Editing a nanobody against an orphan protein from Vibrionaceae

The site on this target, an orphan protein from Vibrionaceae, posed a problem of mixed chemistry. Its largely helical surface set acidic and amide side chains among leucines and tyrosines. A binder had to cover the nonpolar patches while offering new partners to any polar groups that it cut off from water.

Target sequence: MAMNKYKIFFVLLFIAGNVQAKEDKAAYQDCILQYVTGTEDPSAASMLTHACNQLYVDNFMLSEKDANYNQCLLDYLPDSKNRAVSMKVKQTCNEKHRSFFN

Starting nanobody sequence: QVQLVESGGGMVQPGGSLRLSCAASGFPFSKFPMSWVRRAPGKGPEWVSTINRHGSYASYADSVKGRFTISRDNAKNTLYLQMNSLKPEDTALYYCARARARREPGGADHWGQGTQVTVSS

Here is the predicted structure of the unmutated complex.
């Protein structure tokens, strides 16, 4: 049964990898539709899209501080009206969640 | 301060319907996605549904898709969950919460006190 064990192992790894990629894509798309749609400032929309990517796609080594920073962006950037406000929100979220002393 | 108050729970037979409400105050409700989360007896919290801030997009757990409908009325600061074709496994304490990107237990920003839904013969 060693060959059957390794065959099952490889099938489970392939299935797990495909399921994870599909779930990541679906979660990312859900994040976009939940947070990015209706956003008025293009720079805010870009930063929100990146935050969704960090939280759901590029998250292998994502620290708790980085996750909290990206969540802060998702919470407050959709309300931003212009680039100046968006950059201030980004700066504030960064200082609140990713400063050395936090 | 953020307050979320759920209501509309009760006892219902299998196949029945209930509509839950969540009254929100203390924050700009129309600016946040909102979620329903439930806790069945002896189990941890389970995400049920999330709706975006405009009410134009909603997502659902597989276990409730097609039976439950989330909606919101931003003029009334109220979140709703229409539950149809109820099953015994839907028995739980239902909470409303401000959504977070990660739909893990404890990932919600704030929780209400919950409203009990009991589905039994």
């Amino acid at each position: 049964m060693a060959m059957n064990k390794y065959k099952i192992f490889f099938v489970l790894l392939f299935i797990a990898g495909n399921v994870q990629a599909k779930e990541d894509k679906a979660a990312y798309q859900d994040c976009i539709l939940q947070y990015v749609t209706g956003t008025e400032d293009p720079s805010a929309a870009s930063m929100l899209t990146h935050a969704c990517n960090q939280l759901y796609v590029d998250n292998f080594m994502l620290s708790e501080k980085d996750a909290n920073y990206n969540q802060c962006l998702l919470d407050y950037l959709p309300d931003s009206k212009n680039r100046a406000v968006s950059m201030k929100v980004k700066q504030t979220c960064n200082e609140k969640h990713r400063s050395f002393f936090n | 301060q953020v307050q979320l108050v759920e209501s509309g729970g009760g006892m219902v037979q299998p196949g029945g319907s209930l509509r839950l409400s969540c009254a929100a105050s203390g924050f700009p409700f129309s600016k946040f996605p909102m979620s329903w989360v439930r806790r069945a007896p002896g189990k941890g919290p389970e995400w049920v549904s999330t709706i975006n801030r405009h009410g134009s997009y909603a997502s659902y757990a597989d276990s409730v898709k097609g039976r439950f409908t989330i909606s919101r009325d931003n003029a009334k600061n109220t979140l709703y969950l229409q539950m149809n074709s109820l099953k015994p496994e839907d028995t739980a304490l239902y909470y409303c919460a401000r959504a977070r990107a990660r739909r893990e237990p404890g990932g919600a920003d704030h929780w209400g006190q919950g409203t009990q839904v009991t589905v039994s013969s």

All structures here were predicted, and every binding outcome was computed from their interfaces rather than measured. Residues were numbered sequentially along each chain, not by an antibody scheme. Each step edited the best nanobody so far, called the parent, and was compared with it.

Step 1. F32H in CDR1 and A99L in CDR3 were together predicted to weaken binding. One made an aromatic ring smaller and more polar, and the other enlarged a methyl group into a branched chain. Neither the parent nor the variant could be placed reliably on the target, so contacts could not explain the loss.

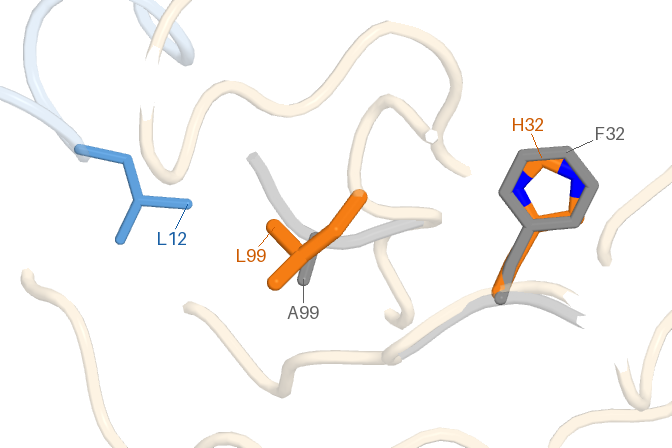
Binder edits F32H and A99L near target L12, with the old binder laid onto the new pose, old side chains in gray, new ones in orange and the target in blue. Throughout, dashed lines are the polar contacts of just the one model drawn; the text goes by what most predictions agree on, which may be fewer bonds.

Step 2. R53D in CDR2, paired with R103K in CDR3, was also predicted to weaken binding. The first edit reversed a charge, while the second kept a positive charge but gave up the broad guanidinium group. Without a dependable pose, their effects could not be traced to particular target residues.

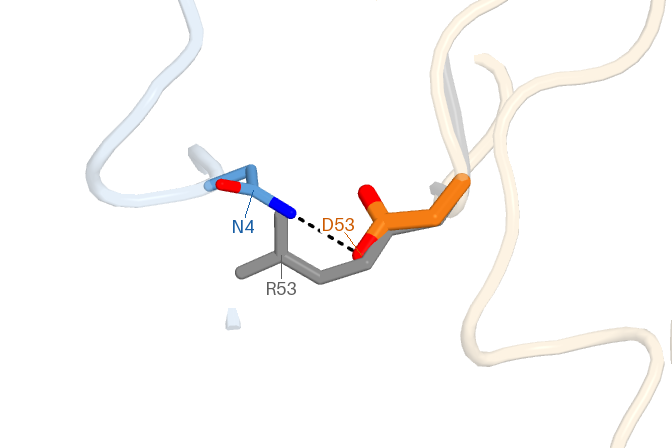
Binder edit R53D near target N4, with the old binder laid onto the new pose.

Step 3. With Y57H, R100V and R102I, predicted binding weakened. CDR3 traded two positive charges for branched hydrocarbons, and CDR2 received a smaller ring. The greasier loop did not give the nanobody a well-defined position.

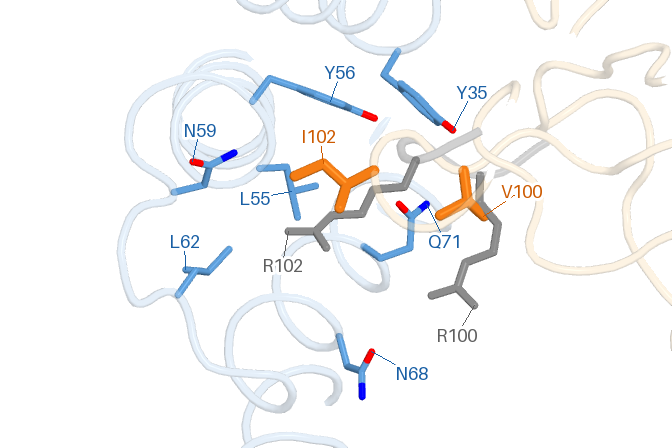
Binder edits R102I and R100V among target Y35, L55, Y56, L62, N68 and Q71.

Step 4. The pair K31H and R53Y weakened predicted binding. Both edits replaced long, flexible cations with rings. Losing positive charge may have been unhelpful against a surface bearing acids, but the pose was too uncertain to confirm this.

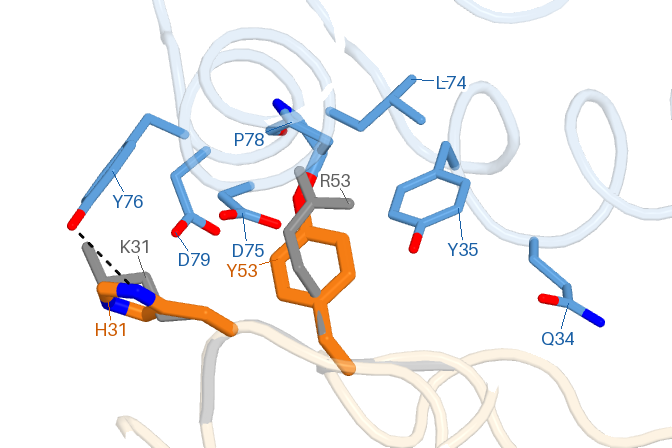
Binder edits R53Y and K31H near target Y35, D75, Y76, P78 and D79, with the old binder laid onto the new pose.

Step 5. Three CDR2 edits, N52H, H54S and S59K, were predicted to weaken binding. They changed the sizes of the loop's hydrogen-bonding groups and added a positive charge. The docking remained unresolved, leaving no structural explanation.

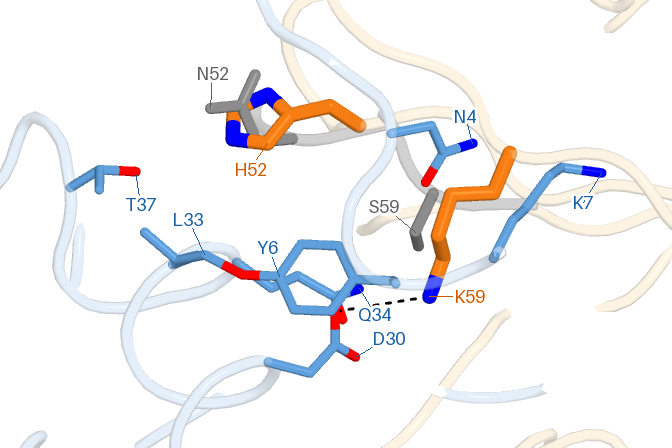
Binder edits N52H and S59K with target K7, D30, L33, Q34 and T37.

Step 6. For H54R, R102P and R103V, the prediction was weaker binding. CDR2 gained an arginine while CDR3 lost two and took on residues that restrict the backbone. No trustworthy interface emerged to show whether charge or loop shape mattered more.

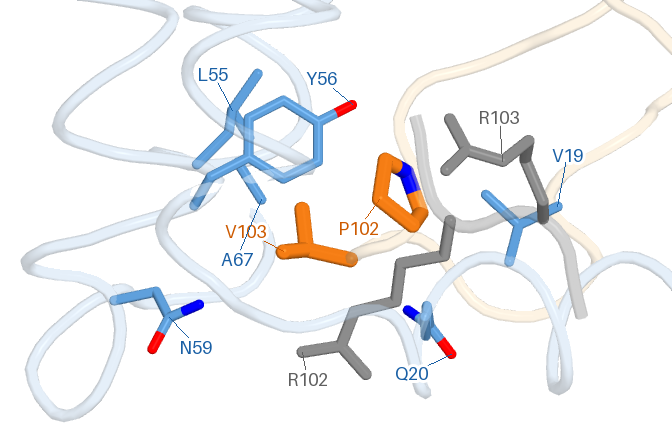
Binder edits R103V and R102P near target L55, Y56, N59 and A67, with the old binder laid onto the new pose.

Step 7. Introducing N52Y and R103Y was predicted to weaken binding. Tyrosine often serves antibody interfaces well because it combines a flat packing surface with a hydroxyl group. Here, adding one each to CDR2 and CDR3 left the placement in doubt.

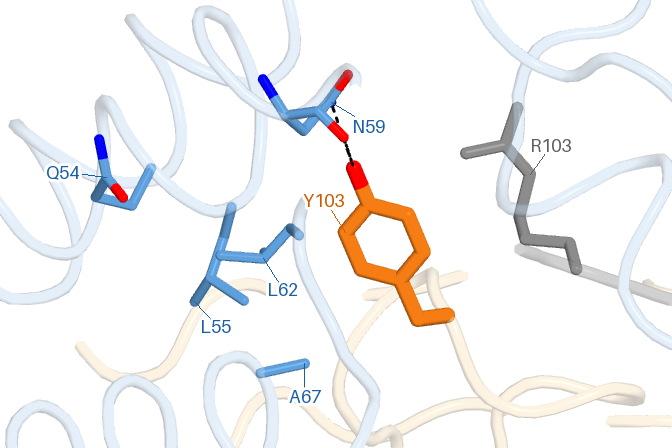
Binder edit R103Y near target Q54, L55, N59, L62 and A67, with the old binder laid onto the new pose.

Step 8. Y57L with R100N weakened binding in the prediction. Leucine removed a ring and its hydroxyl, and asparagine replaced a long cation with a short, neutral amide. The modelled contacts were again too unreliable to interpret.

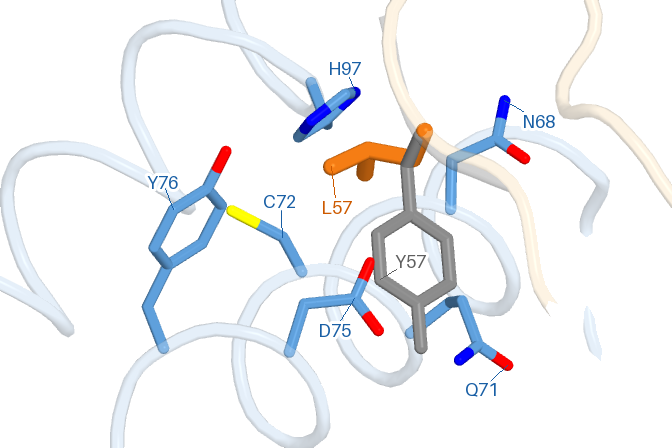
Binder edit Y57L near target N68, Q71, D75 and Y76, with the old binder laid onto the new pose.

Step 9. H54D and R103G left predicted binding about unchanged. The nanobody became more negative and its CDR3 presumably more flexible, but it still lacked a settled pose. The edits were not kept.

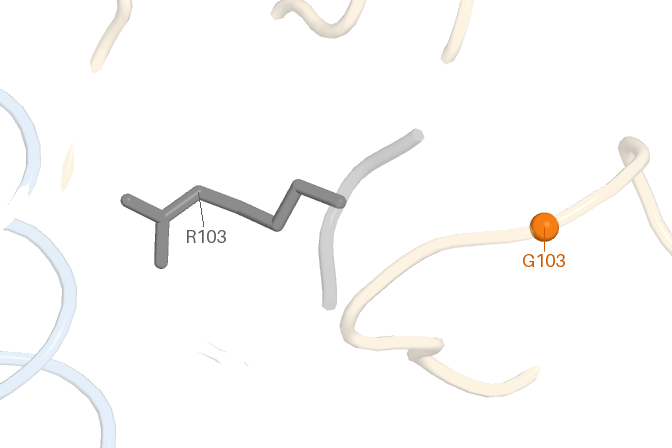
Binder edit R103G, with the old binder laid onto the new pose and no target residue close enough to be drawn.

Step 10. R53Y and S59K, each tried earlier in other company, were jointly predicted to weaken binding. They effectively moved a positive charge along CDR2 and added a ring, with no clear interface to account for the result. The starting design remained the parent.

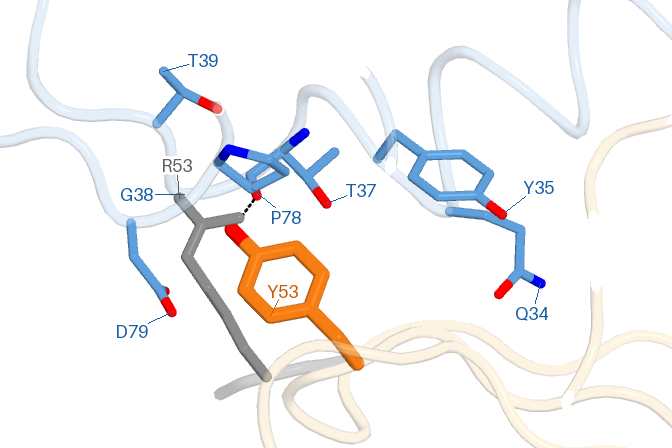
Binder edit R53Y with target Q34, Y35, T37, P78 and D79.

Step 11. P33V in CDR1 and A108G in CDR3 were predicted to strengthen binding greatly. The nanobody now took a defined pose, with its V33 resting against target Y35. Valine offers a compact nonpolar surface suited to an aromatic ring, and it restores the backbone NH that proline lacks. Binder G108 made no lasting contact with the target, so any contribution was probably through the shape of CDR3. The credit could not be divided, and both edits were carried into the new parent.

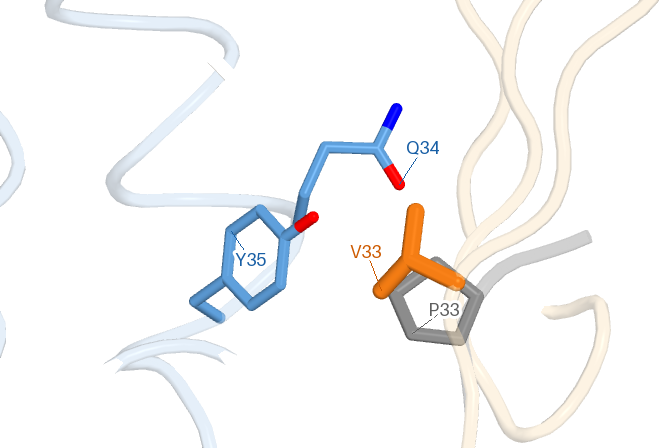
Binder edit P33V beside target Q34 and Y35.

Step 12. The reversal V33P, made with R102Y and R103L, was predicted to weaken binding sharply. In the parent, V33 met target Y35, R102 lay against target L55 and A67, and R103 only grazed target K5, A27 and Y56. The variant no longer docked convincingly. Disturbing the packing of CDR1 and CDR3 at once was a plausible cause, though no single edit could be blamed.

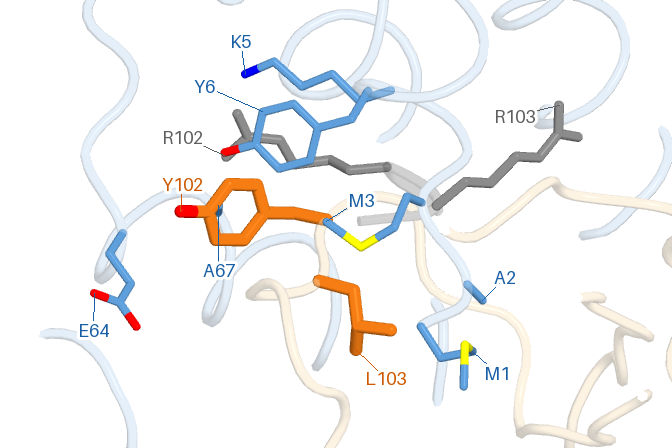
Binder edits R102Y and R103L with target M1, K5, Y6, E64 and A67.

Step 13. V33P, this time with E104H, weakened predicted binding. Binder P33 still sat against target Y35, and position 104 had no persistent target partner before or after. Elsewhere, binder R100 lost its hydrogen bond to target N68, while binder T50 gained packing against target Q34 and binder R53 gained a hydrogen bond to the backbone of target P78. Proline was therefore compatible with docking in this background. The cost may have come from small adjustments across the loops, and the parent was retained.

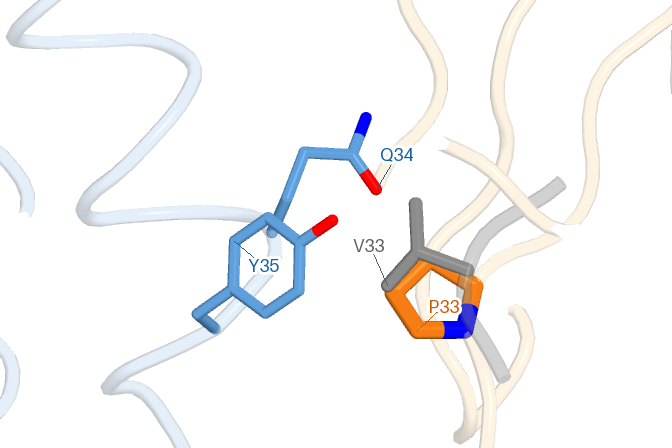
Binder edit V33P beside target Q34 and Y35.

Step 14. R53Y and R102I brought a large weakening of predicted binding. The parent's R53 had packed against target P78 and formed a salt bridge with target D79, while its R102 had covered target L55 and A67. The variant had no reliable pose. Tyrosine could not supply the salt bridge, and isoleucine lacked arginine's reach and flexibility, so either edit could have contributed.

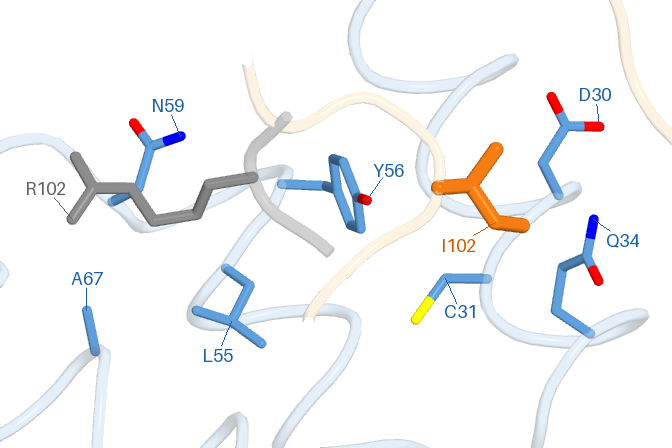
Binder edit R102I near target L55, Y56, N59 and A67, with the variant laid onto the parent's pose.

Step 15. Combining V33H with N52S was predicted to weaken binding severely. The original residues had engaged neighbouring target positions, with binder V33 against Y35 and binder N52 against Q34, where it also made a backbone hydrogen bond. After the edits, the pose became uncertain. Histidine may have been too bulky or polar beside the target's tyrosine, and serine may have been too short to preserve the packing on its glutamine.

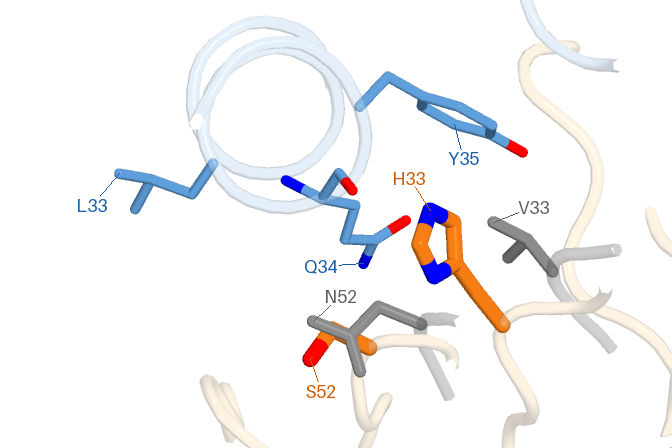
Binder edits V33H and N52S with target L33, Q34 and Y35.

Step 16. S56D, E104P and G106I together were predicted to strengthen binding. None of these positions held a consistent target contact before or after, so direct contacts did not explain the gain. Adding proline and replacing glycine both narrow a backbone's options, which might have steadied CDR3 in a useful shape. A longer-range effect of the relocated negative charge was also possible. All three edits passed into the new parent.

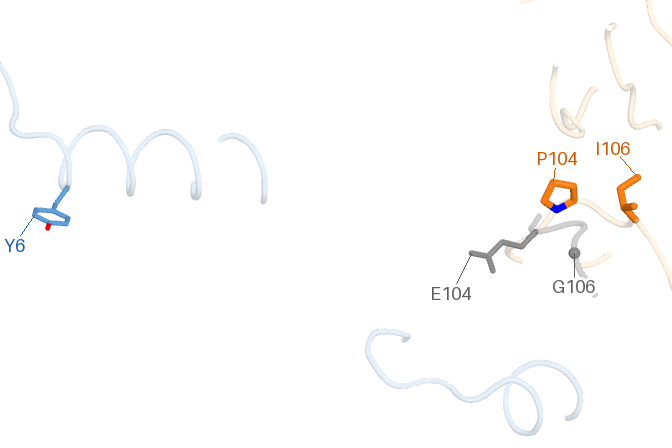
Binder edits E104P and G106I with target Y6.

Step 17. T50D and R102N were predicted to weaken binding. The parent's T50 had packed against target Q34 and made a backbone hydrogen bond with it, whereas D50 scarcely reached it. Binder position 102 only brushed target L55, Y56 and A67 in both designs, and it lost a light touch on target L62. The pose shifted, costing binder K31 its packing on target D79 and binder S59 its hydrogen bond to target D30. A carboxylate is expensive to strip of water, which may have made aspartate a poor substitute in the close fit at position 50. Neither edit was kept.

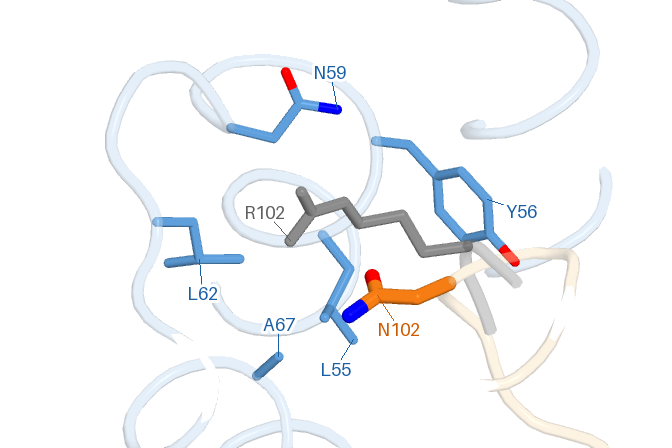
Binder edit R102N with target L55, Y56, N59, L62 and A67.

Step 18. With F32Y, S59K and R100N, predicted binding weakened greatly. In the parent, F32 had lain against target D75 and Y76, and S59 had hydrogen-bonded to target D30 and Q34. Binder R100 had formed a salt bridge with target E64, hydrogen-bonded to target N68 and packed on target Q71. The variant could not be positioned with confidence. The added hydroxyl at 32 or the long lysine at 59 may have crowded a close fit, but neither effect could be separated from the change at 100.

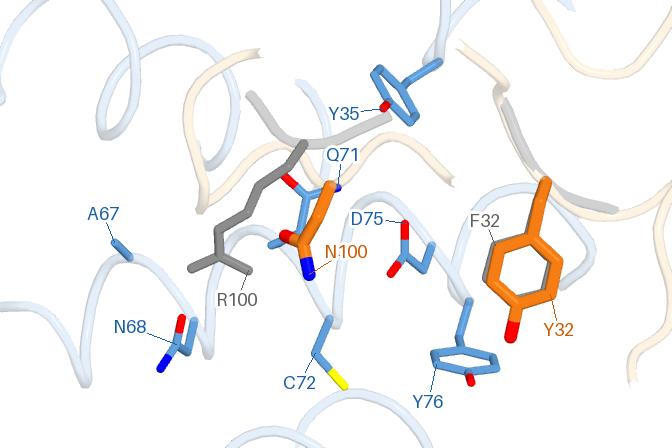
Binder edits R100N and F32Y near target Y35, N68, Q71, D75 and Y76, with the variant laid onto the parent's pose.

Step 19. R100S with R103L was predicted to strengthen binding. Both arginines had formed salt bridges with target E64, and these were lost, along with the hydrogen bond from binder R100 to target N68. Binder S100 only skimmed target M1 and Q71, while binder L103 packed against M1, a suitable nonpolar partner. The pose shifted, and binder R102 gained a hydrogen bond to the backbone of target L62. Exposed salt bridges often contribute little, and thinning the arginine cluster may have let CDR3 settle differently. Both edits were kept, although earlier losses involving R103L and other replacements of R100 suggested that the benefit depended on context.

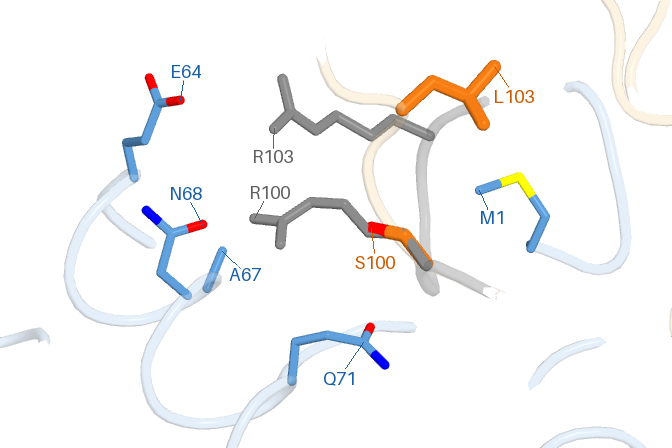
Binder edits R100S and R103L with target M1, E64, A67, N68 and Q71.

The best design was the product of step 19, carrying P33V, S56D, R100S, R103L, E104P, G106I and A108G. It was predicted to bind far more strongly than the starting nanobody, with moderate confidence in the modelled interface.

Final nanobody sequence: QVQLVESGGGMVQPGGSLRLSCAASGFPFSKFVMSWVRRAPGKGPEWVSTINRHGDYASYADSVKGRFTISRDNAKNTLYLQMNSLKPEDTALYYCARASARLPPIGGDHWGQGTQVTVSS

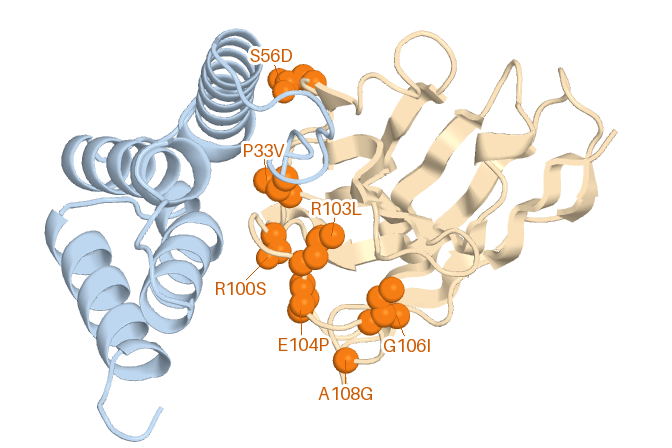
The whole final complex, with the target in pale blue, the binder in pale orange and the side chains that differ from the start as orange spheres.

The predictions favored a binder that fitted compact, uncharged side chains around target Q34 and Y35. Binder V33 supplied nonpolar packing on both, while T50 and N52 combined packing with backbone hydrogen bonds to target Q34. Hydroxyl groups suited the adjoining surface, where binder S59 bonded to target D30 and Q34, and binder Y57 bonded to D30 while lying across target L33 and Q34. Along the target stretch from D75 to D79, the favored arrangement was a phenyl ring and long cations. Binder F32 met target D75 and Y76, binder R53 met target P78, and binder K31 held the final salt bridge to target D79.

In CDR3, the predictions favored small residues at 99 to 101, followed by arginine and leucine. Binder A99 and A101 made backbone hydrogen bonds with target Q71, and A101 also packed on target L55 and Y56. Binder R102 reached target L62 and A67, while L103 joined framework W47 against target M1. The binder's D56, P104, I106 and G108 accompanied gains without steady target contacts, so their individual value remained uncertain.

The predictions disfavored combinations that put proline or histidine at binder position 33, aspartate at 50 or lysine at 59, or that replaced F32, N52, R53, Y57 or R102. Because every step changed several residues, these were patterns across combinations. Pairing every target acid with a cation was not required, since the best design gave up the salt bridges from positions 100 and 103 to target E64 and was still predicted to bind more strongly.